# Nanobody replacements at the surface of a CHC2-type zinc finger protein

The surface covered by the binder combined an aromatic patch on short strands, an exposed stretch of glycine-rich backbone and a neighbouring helical face. It belonged to a zinc finger CHC2-type domain-containing protein from Gammaproteobacteria, and the binder was a 113-residue nanobody. All structures and binding outcomes were computed, and none was tested by experiment.

Target sequence: MSLAPIPQEFINELLARVDIVQLIDARVPLRKKGKNYIACCPFHAEKTPSFTVTPEKQFYYCFGCSVGGNALSFLMEYEKLSFVEAVYTSSATSKTSRI

Starting nanobody: QVQLVESGGGLVQPGRSLRLSCAASGYTLLNNSLAWYRQAPGKQRELVASIDPYDRTTYADSVKGRFTISRDNGKNTVYLQMNSLKPEDTAVYYCNVRSTDYWGQGTQVTVSS

The predicted pose of the binder on its target:
């Protein structure tokens, strides 16, 4: 017996609640640049920061290697997580966001 | 489990059109960089088209003006509209979510008189 797929509506709500800037900054230190955040890309070697995180639209994009995605994509690639593990990890982060 | 499933390939005459689809399950394509690749027999896999989170697109020179990549977030699907098909476009076409190793099984496109 296999598990049912995670519903798309749940994924959409989760992504709406997760702050991609906080999630990425915890793993790759970001610097604010205007409305966005930047760093050297964690997915390819470079000396000039081209990895941009956009809080308004909640995505990342690297102008150097053209990789881009959402918070779940980042966790899966950076931490080598399965989709289910990334969902769990991002859910825990969302619960603990306080200042 | 993440699955990417391509469809819409087939055998067509030169000059005709096809639309390829790639549907994702167990994954969301929202704000991802997405790409279509193709591989002809005996050749390396080559990038055909890409779309980024800014909705900027790129195309291989051999397909510019004929192919269009697009996506429908409501259907969790990426498309490749292929117009004015040529025999040189004959290949297996794969969709790929950039930043991941997820690939579909591919869909065959054959352009022959």

Residues were numbered sequentially along each chain, without an antibody numbering scheme. Initially, the binder's CDR2 loop lay on target Phe59, Tyr61 and Phe63. CDR1 followed the target from Ser66 to Asn70 and reached the helices, while CDR3 met target Val67, Met76 and Glu77. Each variant was built on the best design so far, called the current lead, and compared with it.

## CDR3 and CDR1 beside the helical face

Ser99Gly removed a CDR3 side chain that had rested against target Val67. Compared with the starting design, the variant was predicted to bind more tightly, and it became the current lead. Gly99 only grazed Val67, which now packed against binder Ser33. The smaller, more flexible residue may have let the neighbouring loops settle against the strand.

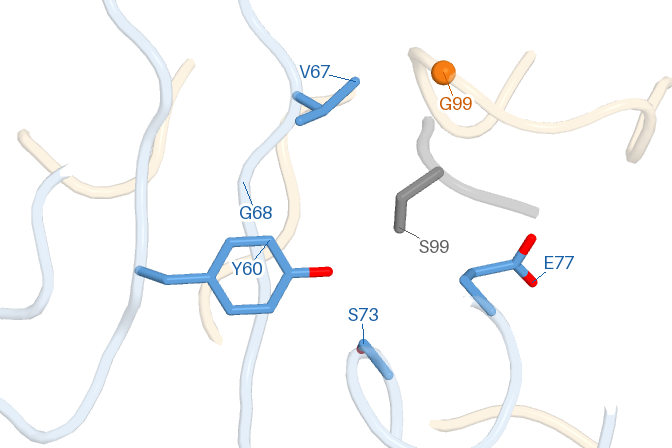
Binder Ser99Gly near target Val67, Gly68 and Glu77, with the old side chain in gray, the new residue in orange and target residues in blue. The close-ups each come from a single predicted structure, whose polar contacts are dashed; the description keeps to bonds found in a majority of the models.

Gly26Asp and Leu30Phe in CDR1 were combined with Tyr102Trp in CDR3. Gly26 had lain at the edge of target Met76 and Phe83, Leu30 had made a backbone hydrogen bond to target Asn70, and Tyr102 had packed against and hydrogen-bonded to target Glu77. Their joint effect was to reduce predicted binding, so the lead was retained. Asp26 brushed Phe83, Phe30 kept the backbone bond, and Trp102 lay on Met76 without engaging Glu77. Losing that polar contact may have mattered, although no replacement was tested separately.

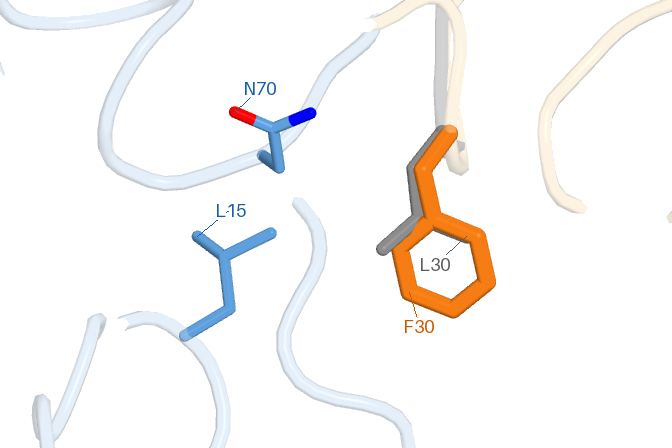
Binder Leu30Phe with target Leu15 and Asn70.

## CDR1 and CDR2 at the aromatic patch

Asn31Thr changed a CDR1 residue that had packed on target Phe59 and shared a backbone hydrogen bond with target Gly69. After this replacement, the computed affinity was much lower. Thr31 preserved both interactions, but elsewhere binder Tyr27 stopped packing on target Ser73, and binder Tyr102 on target Glu77. The local contacts did not explain so large a drop. Threonine branches next to the backbone and may have strained the loop.

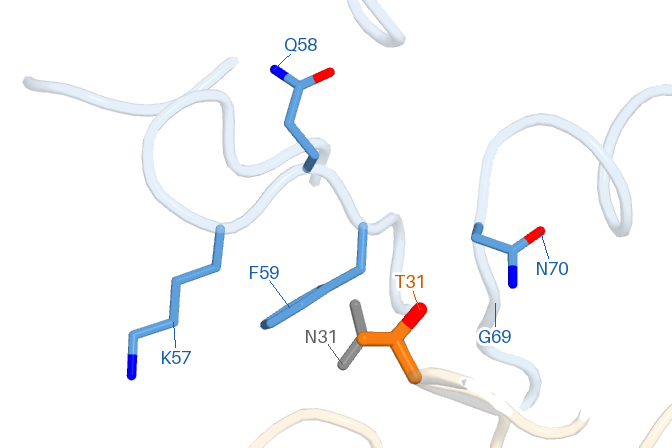
Binder Asn31Thr among target Lys57, Phe59, Gly69 and Asn70.

Asn31Tyr put an aromatic ring at the same position, in place of the amide beside target Phe59 and Gly69. The predicted outcome was a loss of affinity, though a smaller one than with threonine. The packing and backbone bond again survived, leaving no evident cause. Since both a small and a large substitute fared worse, the shape or backbone preferences of asparagine probably mattered more than its size.

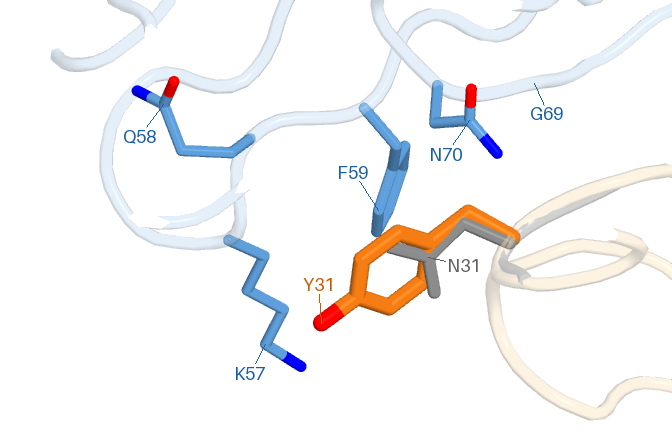
Binder Asn31Tyr among target Lys57, Phe59, Gly69 and Asn70.

Tyr54Leu replaced the CDR2 ring that had spanned target Phe59, Tyr61 and Phe63. According to the prediction, this variant bound less well than the current lead. Leu54 reached only Phe59. Elsewhere, binder Thr28 gained a backbone hydrogen bond to target Asn70, and binder Tyr102 lost its packing on target Glu77. Leucine is hydrophobic, but it probably lacked the reach and flat face needed to cover the aromatic patch.

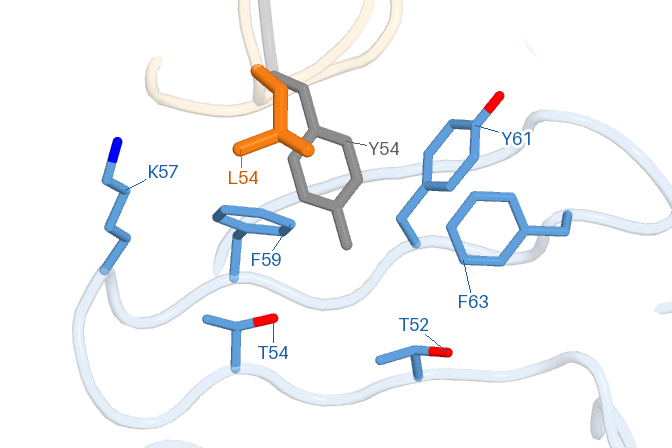
Binder Tyr54Leu with target Phe59, Tyr61 and Phe63.

Pro53Val altered the adjacent CDR2 residue, which had nestled against target Phe59, Tyr61 and Gly68. The modelled affinity showed a steep decline from the current lead. No reliable binding arrangement emerged, so new contacts could not be assigned. Proline restricts the backbone, and its ring may have both fitted this site and held the loop in shape.

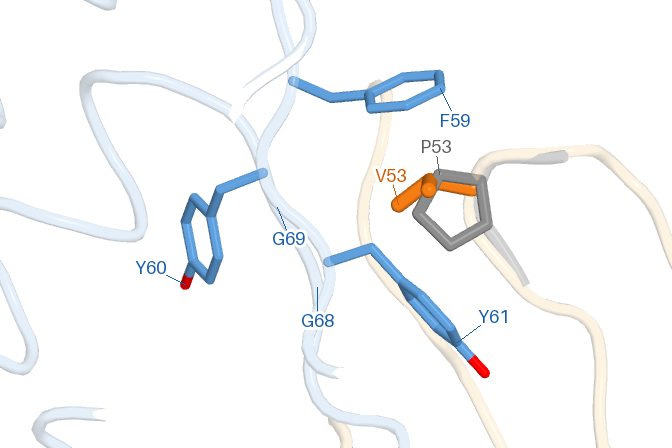
Binder Pro53Val with target Phe59, Tyr61 and Gly68.

Tyr54Val was combined with Arg98Tyr and Tyr102Arg in CDR3. Tyr54 had covered the aromatic patch, Arg98 had lightly touched target Ser66 and Val67, and Tyr102 had engaged target Glu77. Against the current lead, this variant was expected to bind far more weakly, and its position on the target was uncertain. Shortening residue 54 was a plausible cause, given the leucine result, but the effects of the three replacements could not be separated.

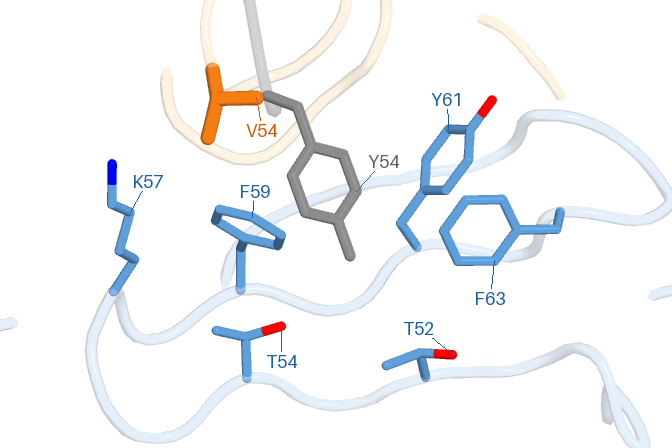
Binder Tyr54Val, laid onto the earlier design's pose, with target Phe59, Tyr61 and Phe63.

## The exposed backbone and its flanks

Ser33Met lengthened a CDR1 residue that had hydrogen-bonded to the backbone of target Ser66 and Gly68, paired its own backbone with Gly68 and packed on target Val67. Its effect was to cut predicted binding sharply. The complex could not be modelled with confidence. Methionine lacks the hydroxyl that served those backbone groups, and it was probably too long for so close an approach.

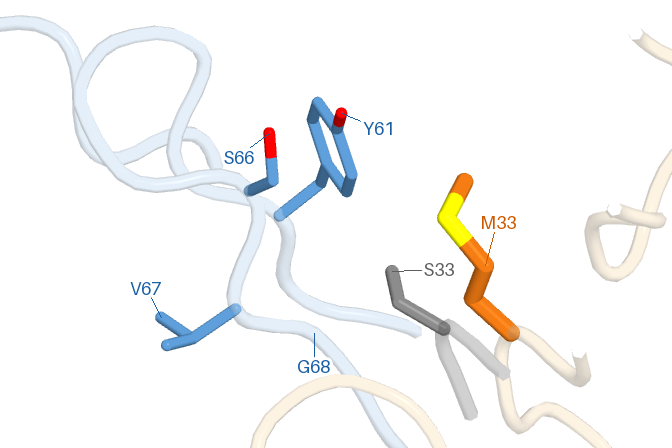
Binder Ser33Met with target Ser66, Val67 and Gly68.

Ser33Leu exchanged the same serine, with its bonds to target Ser66 and Gly68, for a branched hydrophobic residue. The expected affinity was again much lower after the replacement, and no dependable docking was found. The shared result for flexible methionine and branched leucine suggested a need for a small hydrogen-bonding group, although size and polarity were not tested independently.

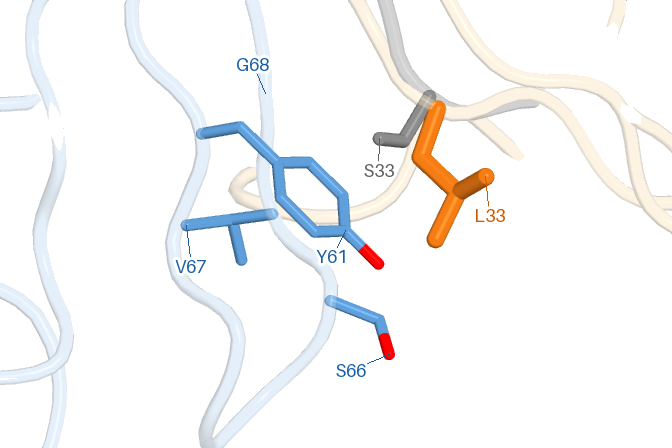
Binder Ser33Leu, laid onto the earlier design's pose, with target Ser66, Val67 and Gly68.

Thr100Asp introduced a negative charge in CDR3, where threonine had packed against target Glu77. The prediction was a large loss of affinity. Asp100 made little contact with Glu77, consistent with repulsion between the carboxylates. Binder Tyr27 lost its hydrogen bond and packing with target Ser73, and binder Ser33 lost its packing on target Val67. New contacts from Tyr27 to target Phe83 and from binder Tyr102 to target Met76 evidently did not compensate.

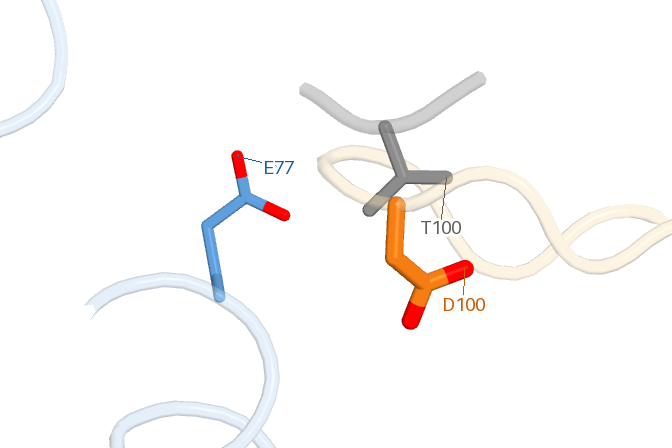
Binder Thr100Asp beside target Glu77.

Asn31Leu, Ser33Arg and Arg56His were introduced together. Asn31 had contacted target Phe59 and Gly69, Ser33 had bonded to the target's exposed backbone, and Arg56 in CDR2 had skimmed target Tyr61 and Phe63. By the calculation, the variant bound far worse than the current lead, and it had no well-defined placement. This agreed with the single replacements at positions 31 and 33, but it revealed nothing separate about His56.

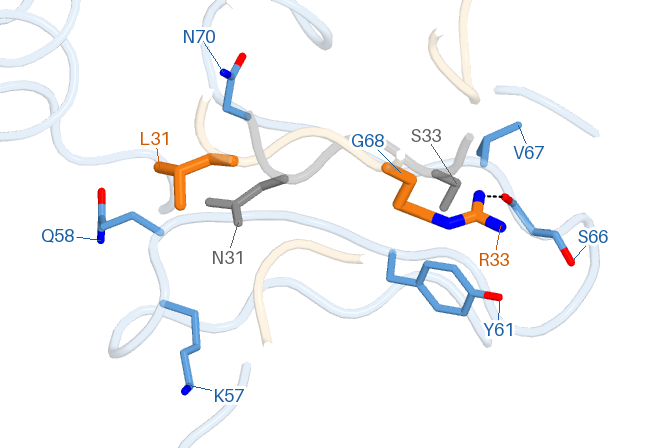
Binder Asn31Leu and Ser33Arg with target Lys57, Tyr61, Ser66, Gly68 and Asn70.

Tyr27Ser, Tyr54Ala and Gly99Leu affected all three loops. Tyr27 had hydrogen-bonded to target Ser73 and packed on it and on Met76, Tyr54 had covered the aromatic patch, and Gly99 had lain just within reach of target Val67. Predicted affinity fell far below that of the current lead, and no trustworthy complex was obtained. Removing the aromatic rings and adding bulk at position 99 could each have contributed.

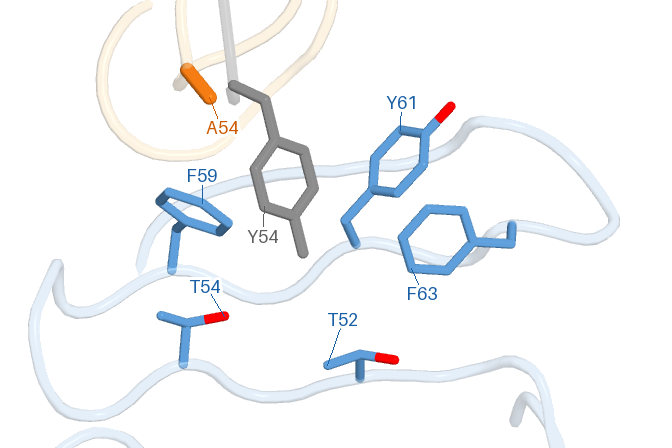
Binder Tyr54Ala, laid onto the earlier design's pose, with target Phe59, Tyr61 and Phe63.

## The helical face and adjoining strands

Gly26Ala added a methyl group in CDR1, where glycine had made only glancing contact with target Met76 and Phe83. Relative to the current lead, the variant was modelled as binding more tightly, and it became the new lead, carrying Ser99Gly with it. Ala26 only brushed Phe83, while packing was lost between binder Tyr27 and target Ser73 and between binder Tyr102 and target Glu77. The contacts therefore did not account for the gain. Alanine may have steadied the loop by limiting backbone freedom.

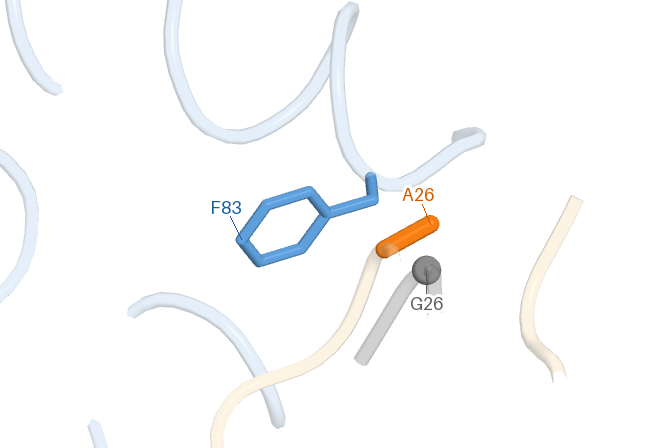
Binder Gly26Ala beside target Phe83.

Gly99Val restored a side chain at the CDR3 position that had scarcely touched target Val67 and Glu77. The replacement reduced predicted binding and was not kept. Val99 packed widely, on target Phe43, Tyr60, Val67, Gly68 and Glu77, and binder Tyr27 gained contact with target Phe83. However, Glu77 lost its packing with binder Thr100 and its hydrogen bond with binder Tyr102. The added bulk appeared to displace more useful contacts, consistent with the earlier preference for glycine over serine.

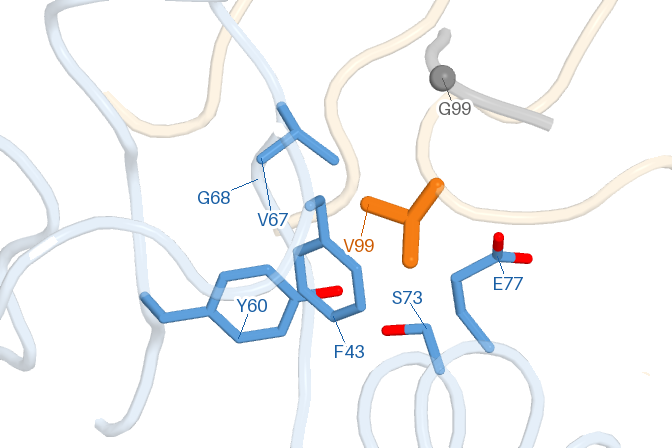
Binder Gly99Val among target Phe43, Tyr60, Val67, Gly68 and Glu77.

Thr28Ser and Leu30Val in CDR1 were combined with Tyr102Arg. In the current lead, Thr28 had packed on target Ile11, both Thr28 and Leu30 had made backbone hydrogen bonds to target Asn70, and Tyr102 had packed on target Met76 and hydrogen-bonded to Glu77. After these replacements, the computed affinity was higher, and the variant became the lead.

Ser28 gave up Ile11 but added a hydrogen bond to Asn70, Val30 packed on target Leu15, and both kept their backbone bonds. Arg102 packed against Glu77 and formed a salt bridge with it. Binder Tyr27 moved its hydrogen bond from target Ser73 to Glu77 and packed on both, while binder Asn31 lost hydrogen bonds to the backbone of target Lys57 and Gly69. Charge pairing and a closer CDR1 fit were both plausible explanations. Neither was isolated, and Tyr102Arg had also been part of a much poorer combination.

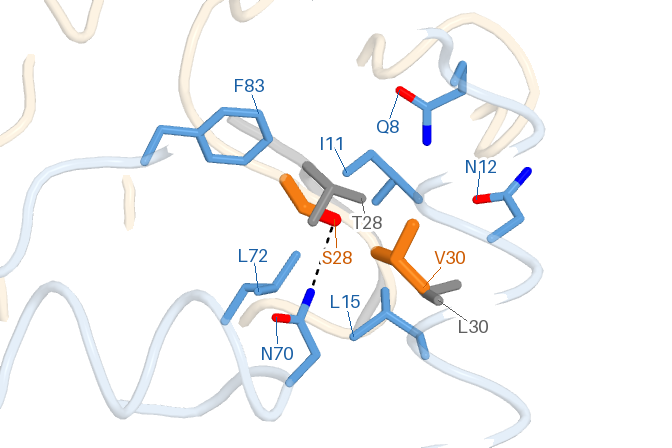
Binder Thr28Ser and Leu30Val with target Ile11, Leu15 and Asn70.

Pro53Phe placed an aromatic side chain where the CDR2 proline had met target Phe59, Tyr61 and Gly68. The predicted outcome was a large loss of affinity, and the lead was unchanged. Phe53 kept those contacts and added target Gly69, but the interface shifted. Binder Tyr54 reached target Lys57, and framework Asn73 made a backbone hydrogen bond to target Asn12. Binder Ala26 left target Phe83, and the hydrogen bond from binder Tyr27 returned from target Glu77 to Ser73. Together with the valine result, this suggested that hydrophobic bulk could not substitute for proline's compact, constrained ring.

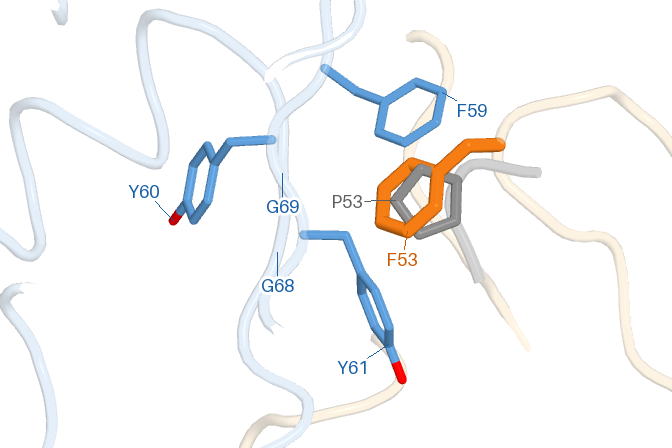
Binder Pro53Phe with target Phe59, Tyr61, Gly68 and Gly69.

## The resulting interface

The best design carried Gly26Ala, Thr28Ser, Leu30Val, Ser99Gly and Tyr102Arg. It was predicted to bind far better than the starting nanobody, with a confidently modelled interface.

Final nanobody: QVQLVESGGGLVQPGRSLRLSCAASAYSLVNNSLAWYRQAPGKQRELVASIDPYDRTTYADSVKGRFTISRDNGKNTVYLQMNSLKPEDTAVYYCNVRGTDRWGQGTQVTVSS

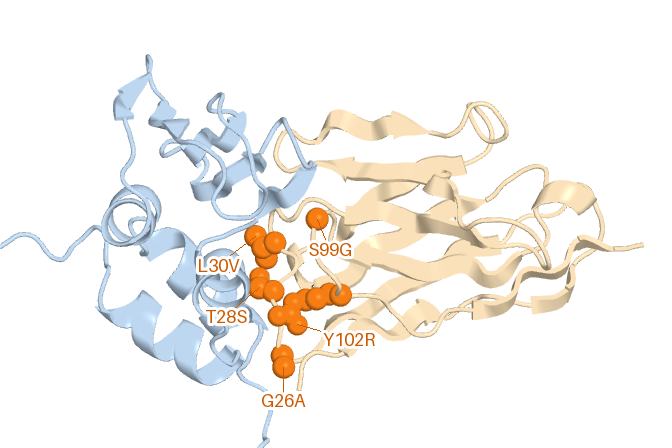
The whole final complex, with the target in pale blue, the binder in pale orange and the side chains that differ from the start as orange spheres.

At the target's aromatic patch of Phe59, Tyr61 and Phe63, the predictions favored a rigid proline at binder position 53, a broad aromatic ring at 54 and asparagine at 31. Against the backbone of target Ser66 and Gly68, they favored a small, hydrogen-bonding serine at binder position 33, with glycine nearby at 99.

On the helical face, they favored alanine at binder position 26, beside target Phe83, and neutral threonine over aspartate at 100, beside target Glu77. Binder Tyr27 spanned target Ser73, Met76 and Glu77, but it was never replaced alone. Small residues at 28 and 30, near target Asn70 and Leu15, and a positive charge at 102, facing Glu77, were supported only as a set. The changes to avoid, according to the predictions, were bulk at binder positions 33 and 99, a negative charge beside target Glu77, and loss of binder Asn31, Pro53 or the ring at 54, even where a substitute made more contacts.